Biochemist: The target is the DNA polymerase III chi subunit from Neisseriaceae: MPKATFYTHVAQVPIFTCCLIARAIRDGGRILVWSDSFGQLQELDKMLWQYEAESFIPHEIWETEEAMPSEPSVLLACGGNLPRIPEGMTVLNLSDGFWNTAPVLPARVLEIVGNSLEDLADARERFTAYRRSGFAIEHHGMEGKA

The starting minibinder is: MSEAEVRRLLEEARREMRRAIRELESVDAIIDALRGILKKYRRKLGNDAEVTRRFFAVVREAHQEMVRVQAARR

The two are predicted to dock like this:
């Protein structure tokens, strides 16, 4: 059963994203970060290089026209169509994409949503679609926290 | 790809990354260079899991050196 966890009203989406990435890979898992824009990926890439002085988070930008790399733990990608992913993978969704429509469903979707009314409304659409598709849903309002 | 070729490419990547860290002055410029070097050598090394893990050990070394160099410049 796929899971979806929504973090809404996140004050600083890029910083929170790095935090979630670091947590997600501590257990040895792999994570795909999916965005609507290459510019957002470039900024996240820079932040991951500097996120922890003592520890490098292995990461790579994946061009989805190419075969998915077997390593590292963190892949960053964007594109017009949701890519095919290995079974059991976690997706961190920074896009408007509906992961219930992906060619292979992720085991878990992490949804990070800022304070924009438009982004919050768009996230509610995905929340509804995921619930109707049978995802187990969690929601955390992050006002005043991140 | 032979083990000798893998070792050569990993050493070349290590040297390029080290050079970028030592010659470039800003963190942004260094990261841009490291990203380009990473892309170049990932294409050359291919997608074997063990080779990729060895490559990311080289990248981790570069990251550690970048952190040390930038801390010394503060």
């Amino acid at each position: 059963m796929p899971k979806a966890t929504f973090y809404t009203h996140v004050a600083q989406v890029p910083i929170f994203t790095c935090c979630l990435i670091a947590r997600a890979i501590r257990d040895g898992g792999r994570i795909l970060v999916w965005s609507d824009s290459f510019g957002q990926l470039q900024e996240l890439d820079k932040m991951l290089w500097q996120y922890e002085a003592e520890s490098f988070i292995p990461h790579e930008i994946w061009e989805t026209e190419e075969a998915m790399p077997s390593e590292p733990s963190v892949l960053l990608a964007c594109g017009g169509n949701l890519p095919r992913i290995p079974e059991g993978m976690t997706v961190l969704n920074l896009s408007d994409g509906f992961w219930n429509t992906a060619p292979v469903l992720p085991a878990r979707v992490l949804e990070i949503v800022g304070n924009s009314l438009e982004d919050l409304a768009d996230a509610r659409e995905r929340f509804t679609a995921y619930r109707r598709s049978g995802f187990a849903i969690e929601h955390h309002g992050m006002e005043g926290k991140a | 790809m032979s083990e000798a070729e893998v070792r050569r490419l990993l050493e070349e990547a290590r040297r390029e990354m080290r050079r970028a860290i030592r010659e470039l002055e800003s963190v942004d410029a260094i990261i841009d260079a490291l990203r380009g070097i990473l892309k170049k050598y990932r294409r050359k090394l291919g997608n074997d899991a063990e080779v990729t893990r060895r490559f990311f050990a080289v990248v981790r070394e570069a990251h550690q050196e970048m952190v040390r160099v930038q801390a010394a410049r503060r």

Structural biologist: Every structure and outcome here reflects how a computational model sees the interface, rather than a laboratory measurement.

Biochemist: The first trial changes binder Arg35 to Ser, in helix 2. What happens?

Structural biologist: It is predicted to be advantageous, so Ser35 enters the parent sequence, the best design so far. A salt bridge to target Asp45 becomes a hydrogen bond, while binder Lys39 and Val67 lose contacts. A small polar group may fit here more comfortably than a long charged one.

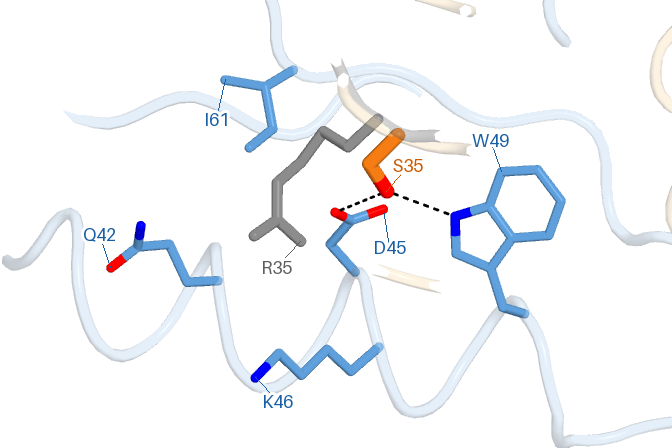
Arg35 to Ser near target Asp45 and Trp49, with the old side chain gray, the new one orange and target residues blue. Dashes in these pictures mark polar contacts in a single prediction; the text follows the consensus of the predictions, so the two can differ.

Biochemist: What about Val59 to Trp, in the binder's helix 3?

Structural biologist: That ranks far worse than the parent sequence, so valine stays. Tryptophan keeps valine's contacts with target Trp49 and Phe56 and adds Pro58 and His59. However, binder loop residue Asn47 lets go of target Met68, Pro69 and Ser70, suggesting that the bulky ring shifts how the binder sits.

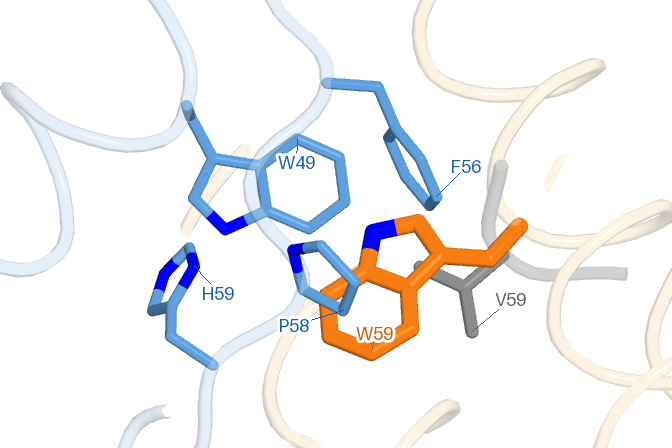
Val59 to Trp beside target Trp49, Phe56, Pro58 and His59.

Biochemist: And the binder's own Phe56 to Tyr, also in helix 3?

Structural biologist: It is predicted to bind worse and is dropped. Both rings lie against target Phe56, Pro58 and Pro72, and tyrosine adds a hydrogen bond to target Glu60. Perhaps that bond fails to repay the cost of stripping water from the hydroxyl.

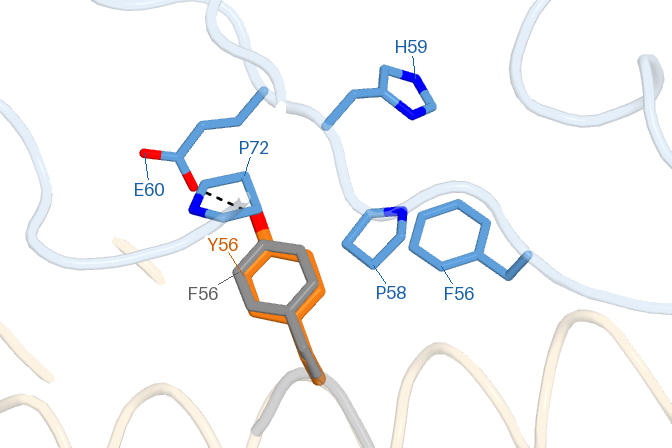
Binder Phe56 to Tyr among target Phe56, Pro58, Glu60 and Pro72.

Biochemist: Returning to binder position 35, how does Ser35 to Trp fare?

Structural biologist: The substitution is predicted to be very damaging, and serine remains. Where serine bonds to target Asp45, there is probably no room for an indole ring, although this variant cannot be placed reliably on the target.

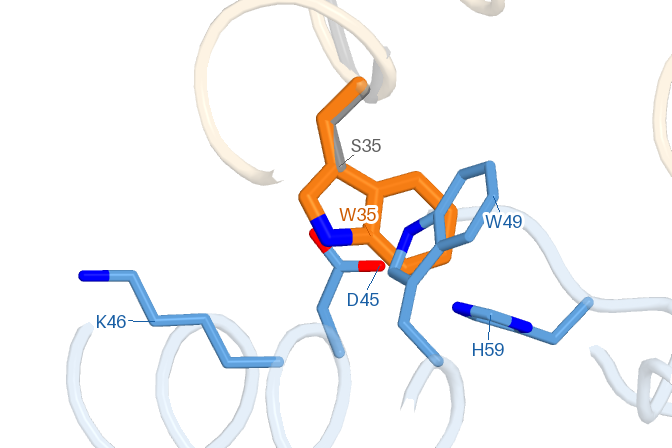
Ser35 to Trp, overlaid on the parent's pose, near target Asp45 and Trp49.

Biochemist: Suppose the binder takes Asp32 to Asn in helix 2 and Met66 to Val in helix 3.

Structural biologist: Together they rank far worse, and neither is kept. Asp32's salt bridge to target Lys46 disappears, as does Met66's glancing contact with target Trp49, and neither replacement finds a steady partner. Binder Leu38 also leaves that tryptophan. Either lost charge pairing or looser packing could be responsible.

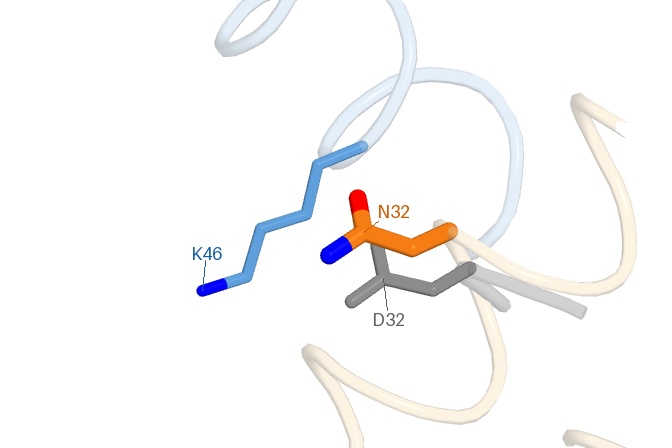
Asp32 to Asn beside target Lys46.

Biochemist: How about binder Val27 to Lys in helix 2, with Thr52 to Ser in helix 3?

Structural biologist: This pair is predicted to bind better, and both join the parent sequence. Lysine only grazes target Gln50, where valine rests against it, and serine keeps threonine's contact with target Glu71. That glutamate gains packing from binder Phe56 and a hydrogen bond to its backbone from binder Arg42, while binder Asn47 loses its hydrogen bonds. A closer fit around Glu71 may explain the gain, but neither substitution can be credited alone.

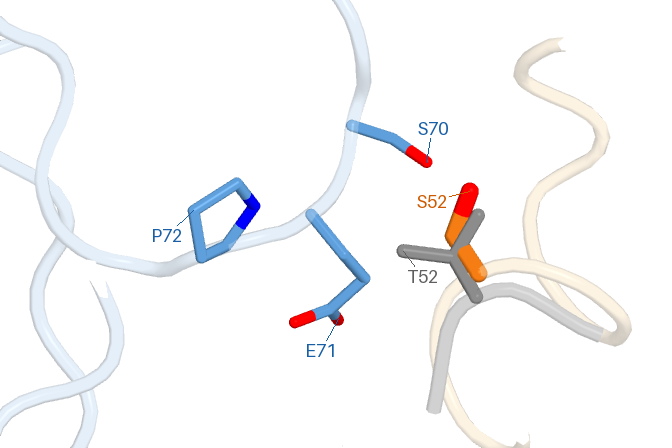
Thr52 to Ser near target Ser70, Glu71 and Pro72.

Biochemist: What comes of Ser52 to Tyr plus His63 to Asp, both in binder helix 3?

Structural biologist: They rank far worse and are discarded. In the parent sequence, Ser52 touches target Glu71, while His63 lies against target Trp49 and Phe56 and hydrogen bonds to the Trp49 backbone. The variant's placement is uncertain, so crowding at 52 and a charge beside aromatic rings at 63 are only plausible causes.

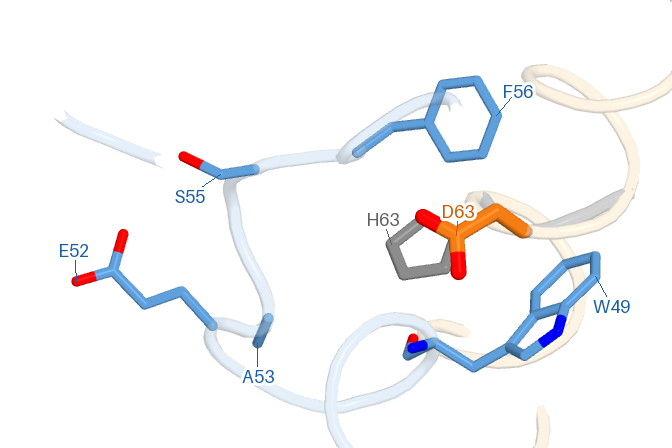
His63 to Asp, overlaid on the parent's pose, near target Trp49 and Phe56.

Biochemist: And Ile31 to Trp, in binder helix 2?

Structural biologist: It is predicted to bind much worse, so isoleucine stays. Isoleucine nestles against target Lys46, Trp49 and Gln50, whereas tryptophan loses Lys46. A broad, rigid ring seems to match this patch less well than a branched aliphatic group.

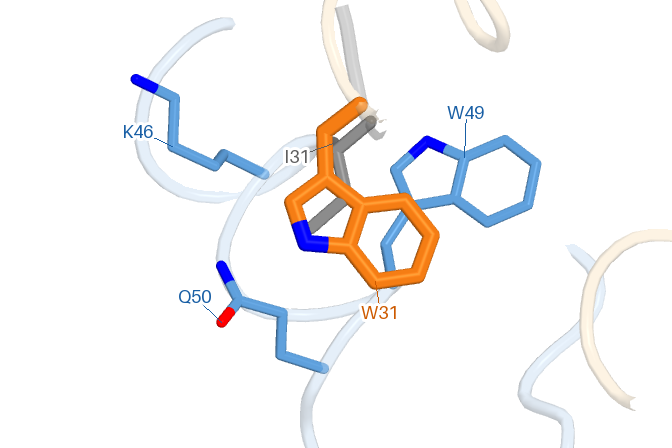
Ile31 to Trp with target Lys46, Trp49 and Gln50.

Biochemist: What if the binder has Ile31 to Val, along with Arg53 to His in helix 3?

Structural biologist: The pair is predicted to be tolerated, ranking about level, and the parent sequence stands. Valine preserves isoleucine's contacts, consistent with a preference for compact branched side chains. Histidine only brushes target Glu71, so arginine's fuller contact there may matter little.

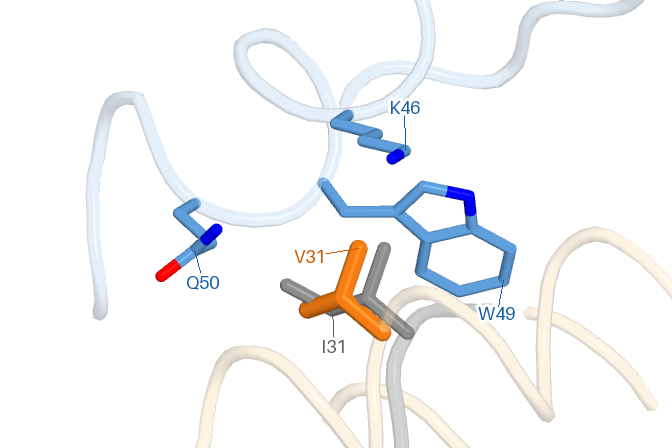
Ile31 to Val with target Lys46, Trp49 and Gln50.

Biochemist: How do binder Ser35 to Val and Ser52 to His do together?

Structural biologist: They are predicted to be highly damaging, and both serines remain. No dependable arrangement of the complex emerges. Valine lacks the hydroxyl that bonds to target Asp45 and Trp49, and histidine may crowd target Glu71, but the two effects cannot be separated.

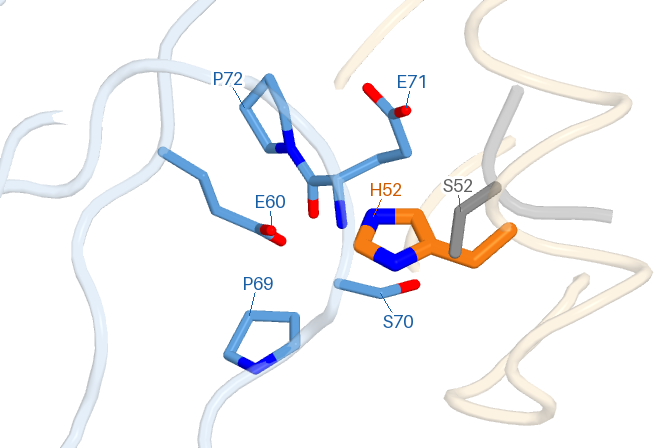
Ser52 to His near target Pro69, Ser70, Glu71 and Pro72.

Biochemist: What about binder Asp28 to Phe, in helix 2, with Arg53 to Lys?

Structural biologist: That trial ranks far worse, and neither substitution carries forward. Asp28 only skims target Lys46 and Gln50, Arg53 leans on target Glu71, and the variant has no trustworthy position to compare. Losing a negative charge near Lys46 might hurt, but these modest contacts don't explain so large a drop.

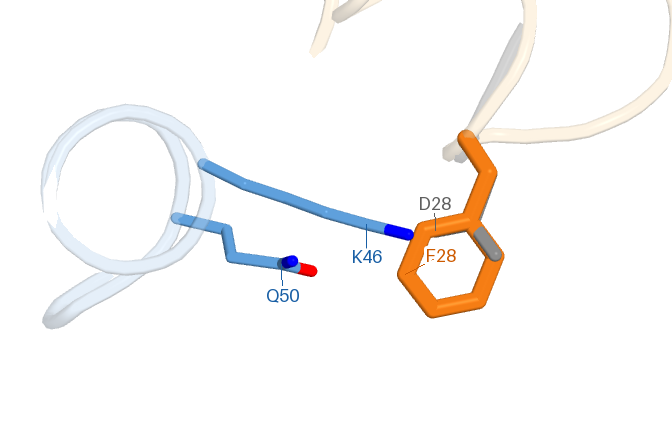
Asp28 to Phe, overlaid on the parent's pose, near target Lys46 and Gln50.

Biochemist: And binder Phe56 to Lys?

Structural biologist: Binding is predicted to be far worse, so phenylalanine stays. In the parent sequence, its ring rests on target Glu60, Glu71 and Pro72. Lysine might seem suited to the glutamates, yet the variant finds no convincing fit. Taken with the tyrosine trial, this suggests the site favors a wholly nonpolar ring.

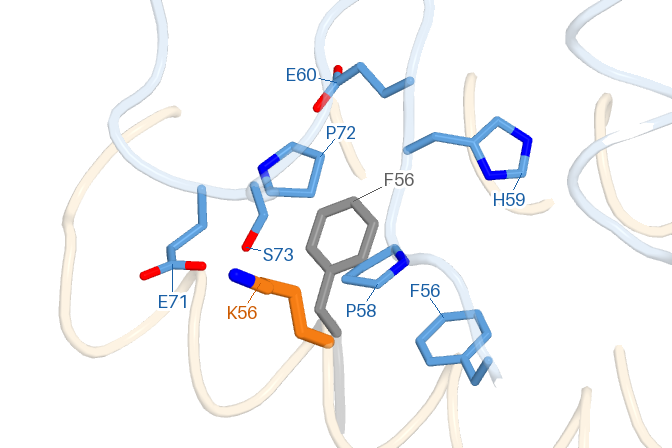
Binder Phe56 to Lys, overlaid on the parent's pose, among target Glu60, Glu71 and Pro72.

Biochemist: What does binder His63 to Leu do?

Structural biologist: It ranks far worse and is set aside. Leucine still contacts target Trp49 and Phe56, but cannot make histidine's hydrogen bond to the Trp49 backbone. Binder Ser35 also loses its bond to target Asp45. Histidine probably holds the helix in a way that packing alone cannot.

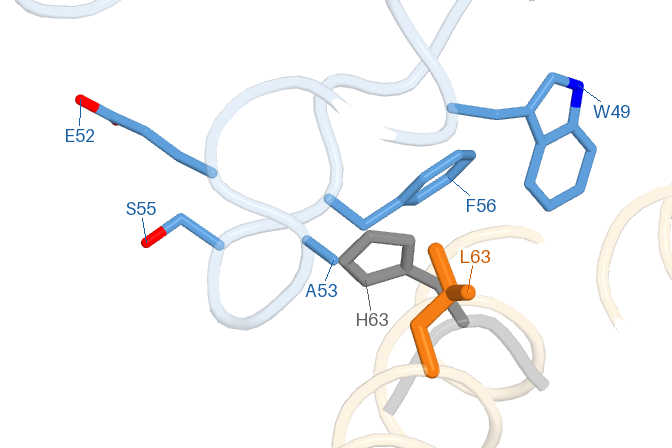
His63 to Leu beside target Trp49 and Phe56.

Biochemist: How about Arg60 to Ala, in binder helix 3?

Structural biologist: This ranks better, and Ala60 joins the parent sequence. Alanine keeps arginine's contact with target Phe56, and binder His63 now reaches target Ser55 too. Removing a long, flexible side chain may let the helix settle against this target loop.

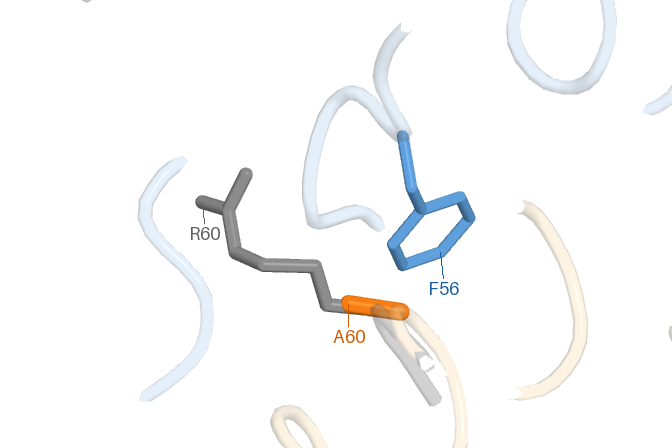
Arg60 to Ala beside target Phe56.

Biochemist: And Arg42 to His, in binder helix 2?

Structural biologist: It is predicted to bind about equally well, leaving the parent sequence unchanged. Arginine forms a salt bridge with target Glu60 and bonds to the backbone of target Glu71. Histidine gives up both but still rests against Glu60 and hydrogen bonds to it, which may be enough alongside contacts gained elsewhere.

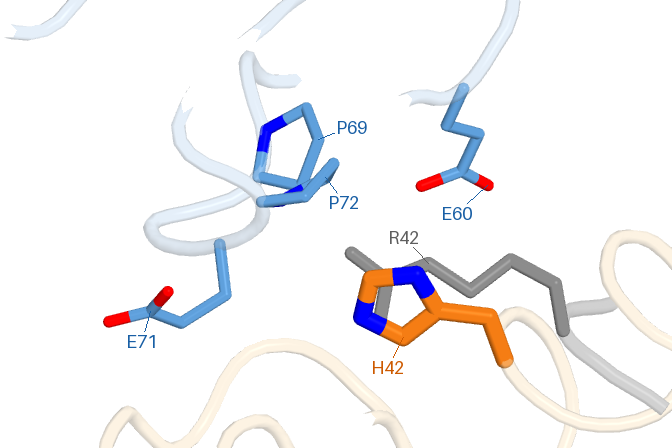
Arg42 to His near target Glu60 and Glu71.

Biochemist: What happens with binder Lys27 to Val combined with His63 to Leu?

Structural biologist: The combination is predicted to be severely damaging and is not adopted. Either residue at 27 makes only faint contact with target Gln50. Leucine again loses the bond to the target Trp49 backbone, along with the Ser55 contact. Since it also ranks far worse alone, it is the likelier cause.

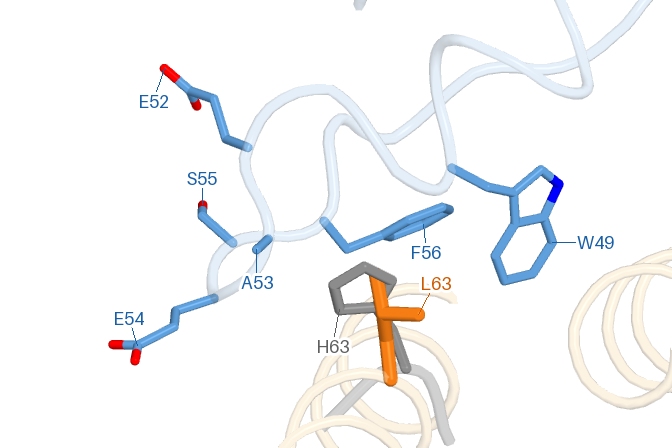
His63 to Leu with target Trp49, Ser55 and Phe56.

Biochemist: Which design is best overall?

Structural biologist: The one carrying Val27 to Lys, Arg35 to Ser, Thr52 to Ser and Arg60 to Ala. It ranks far better than the start, and its interface is predicted with confidence.

Its sequence is: MSEAEVRRLLEEARREMRRAIRELESKDAIIDALSGILKKYRRKLGNDAEVSRRFFAVVAEAHQEMVRVQAARR

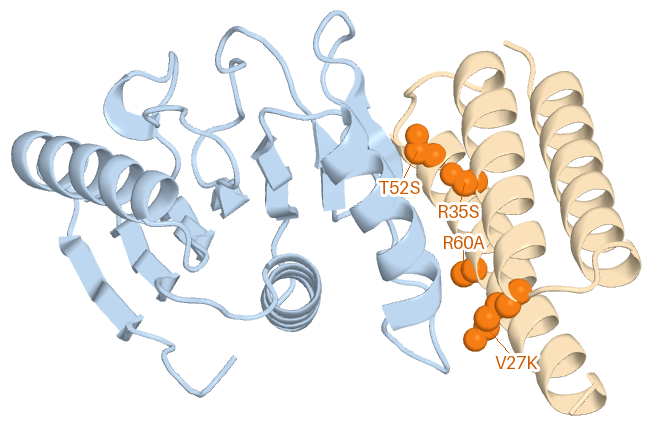
The whole final complex, with the target pale blue, the binder pale orange and side chains that differ from the start as orange spheres.

Biochemist: So what does this target want from a binder?

Structural biologist: The predictions favor aliphatic side chains around target Trp49, supplied by binder Ile31, Leu34, Leu38 and Val59, with His63 adding both packing and a hydrogen bond to its backbone. They favor phenylalanine at binder 56, against target Glu60, Glu71 and Pro72, and small residues nearby: serine at 35 facing target Asp45, alanine at 60 against target Phe56, and possibly serine at 52, which only ever changes with a partner. Binder Arg42 and Arg43 pair with target Glu60 and Glu63, though histidine appears adequate at 42.

In the binder, the predictions disfavor tryptophan at 31, 35 or 59, tyrosine or lysine at 56, and leucine at 63. Paired substitutions also suggest caution about removing Asp28 or Asp32. Extra contacts alone do not ensure better predicted binding, and a smaller side chain that keeps its partner can rank better than a large one.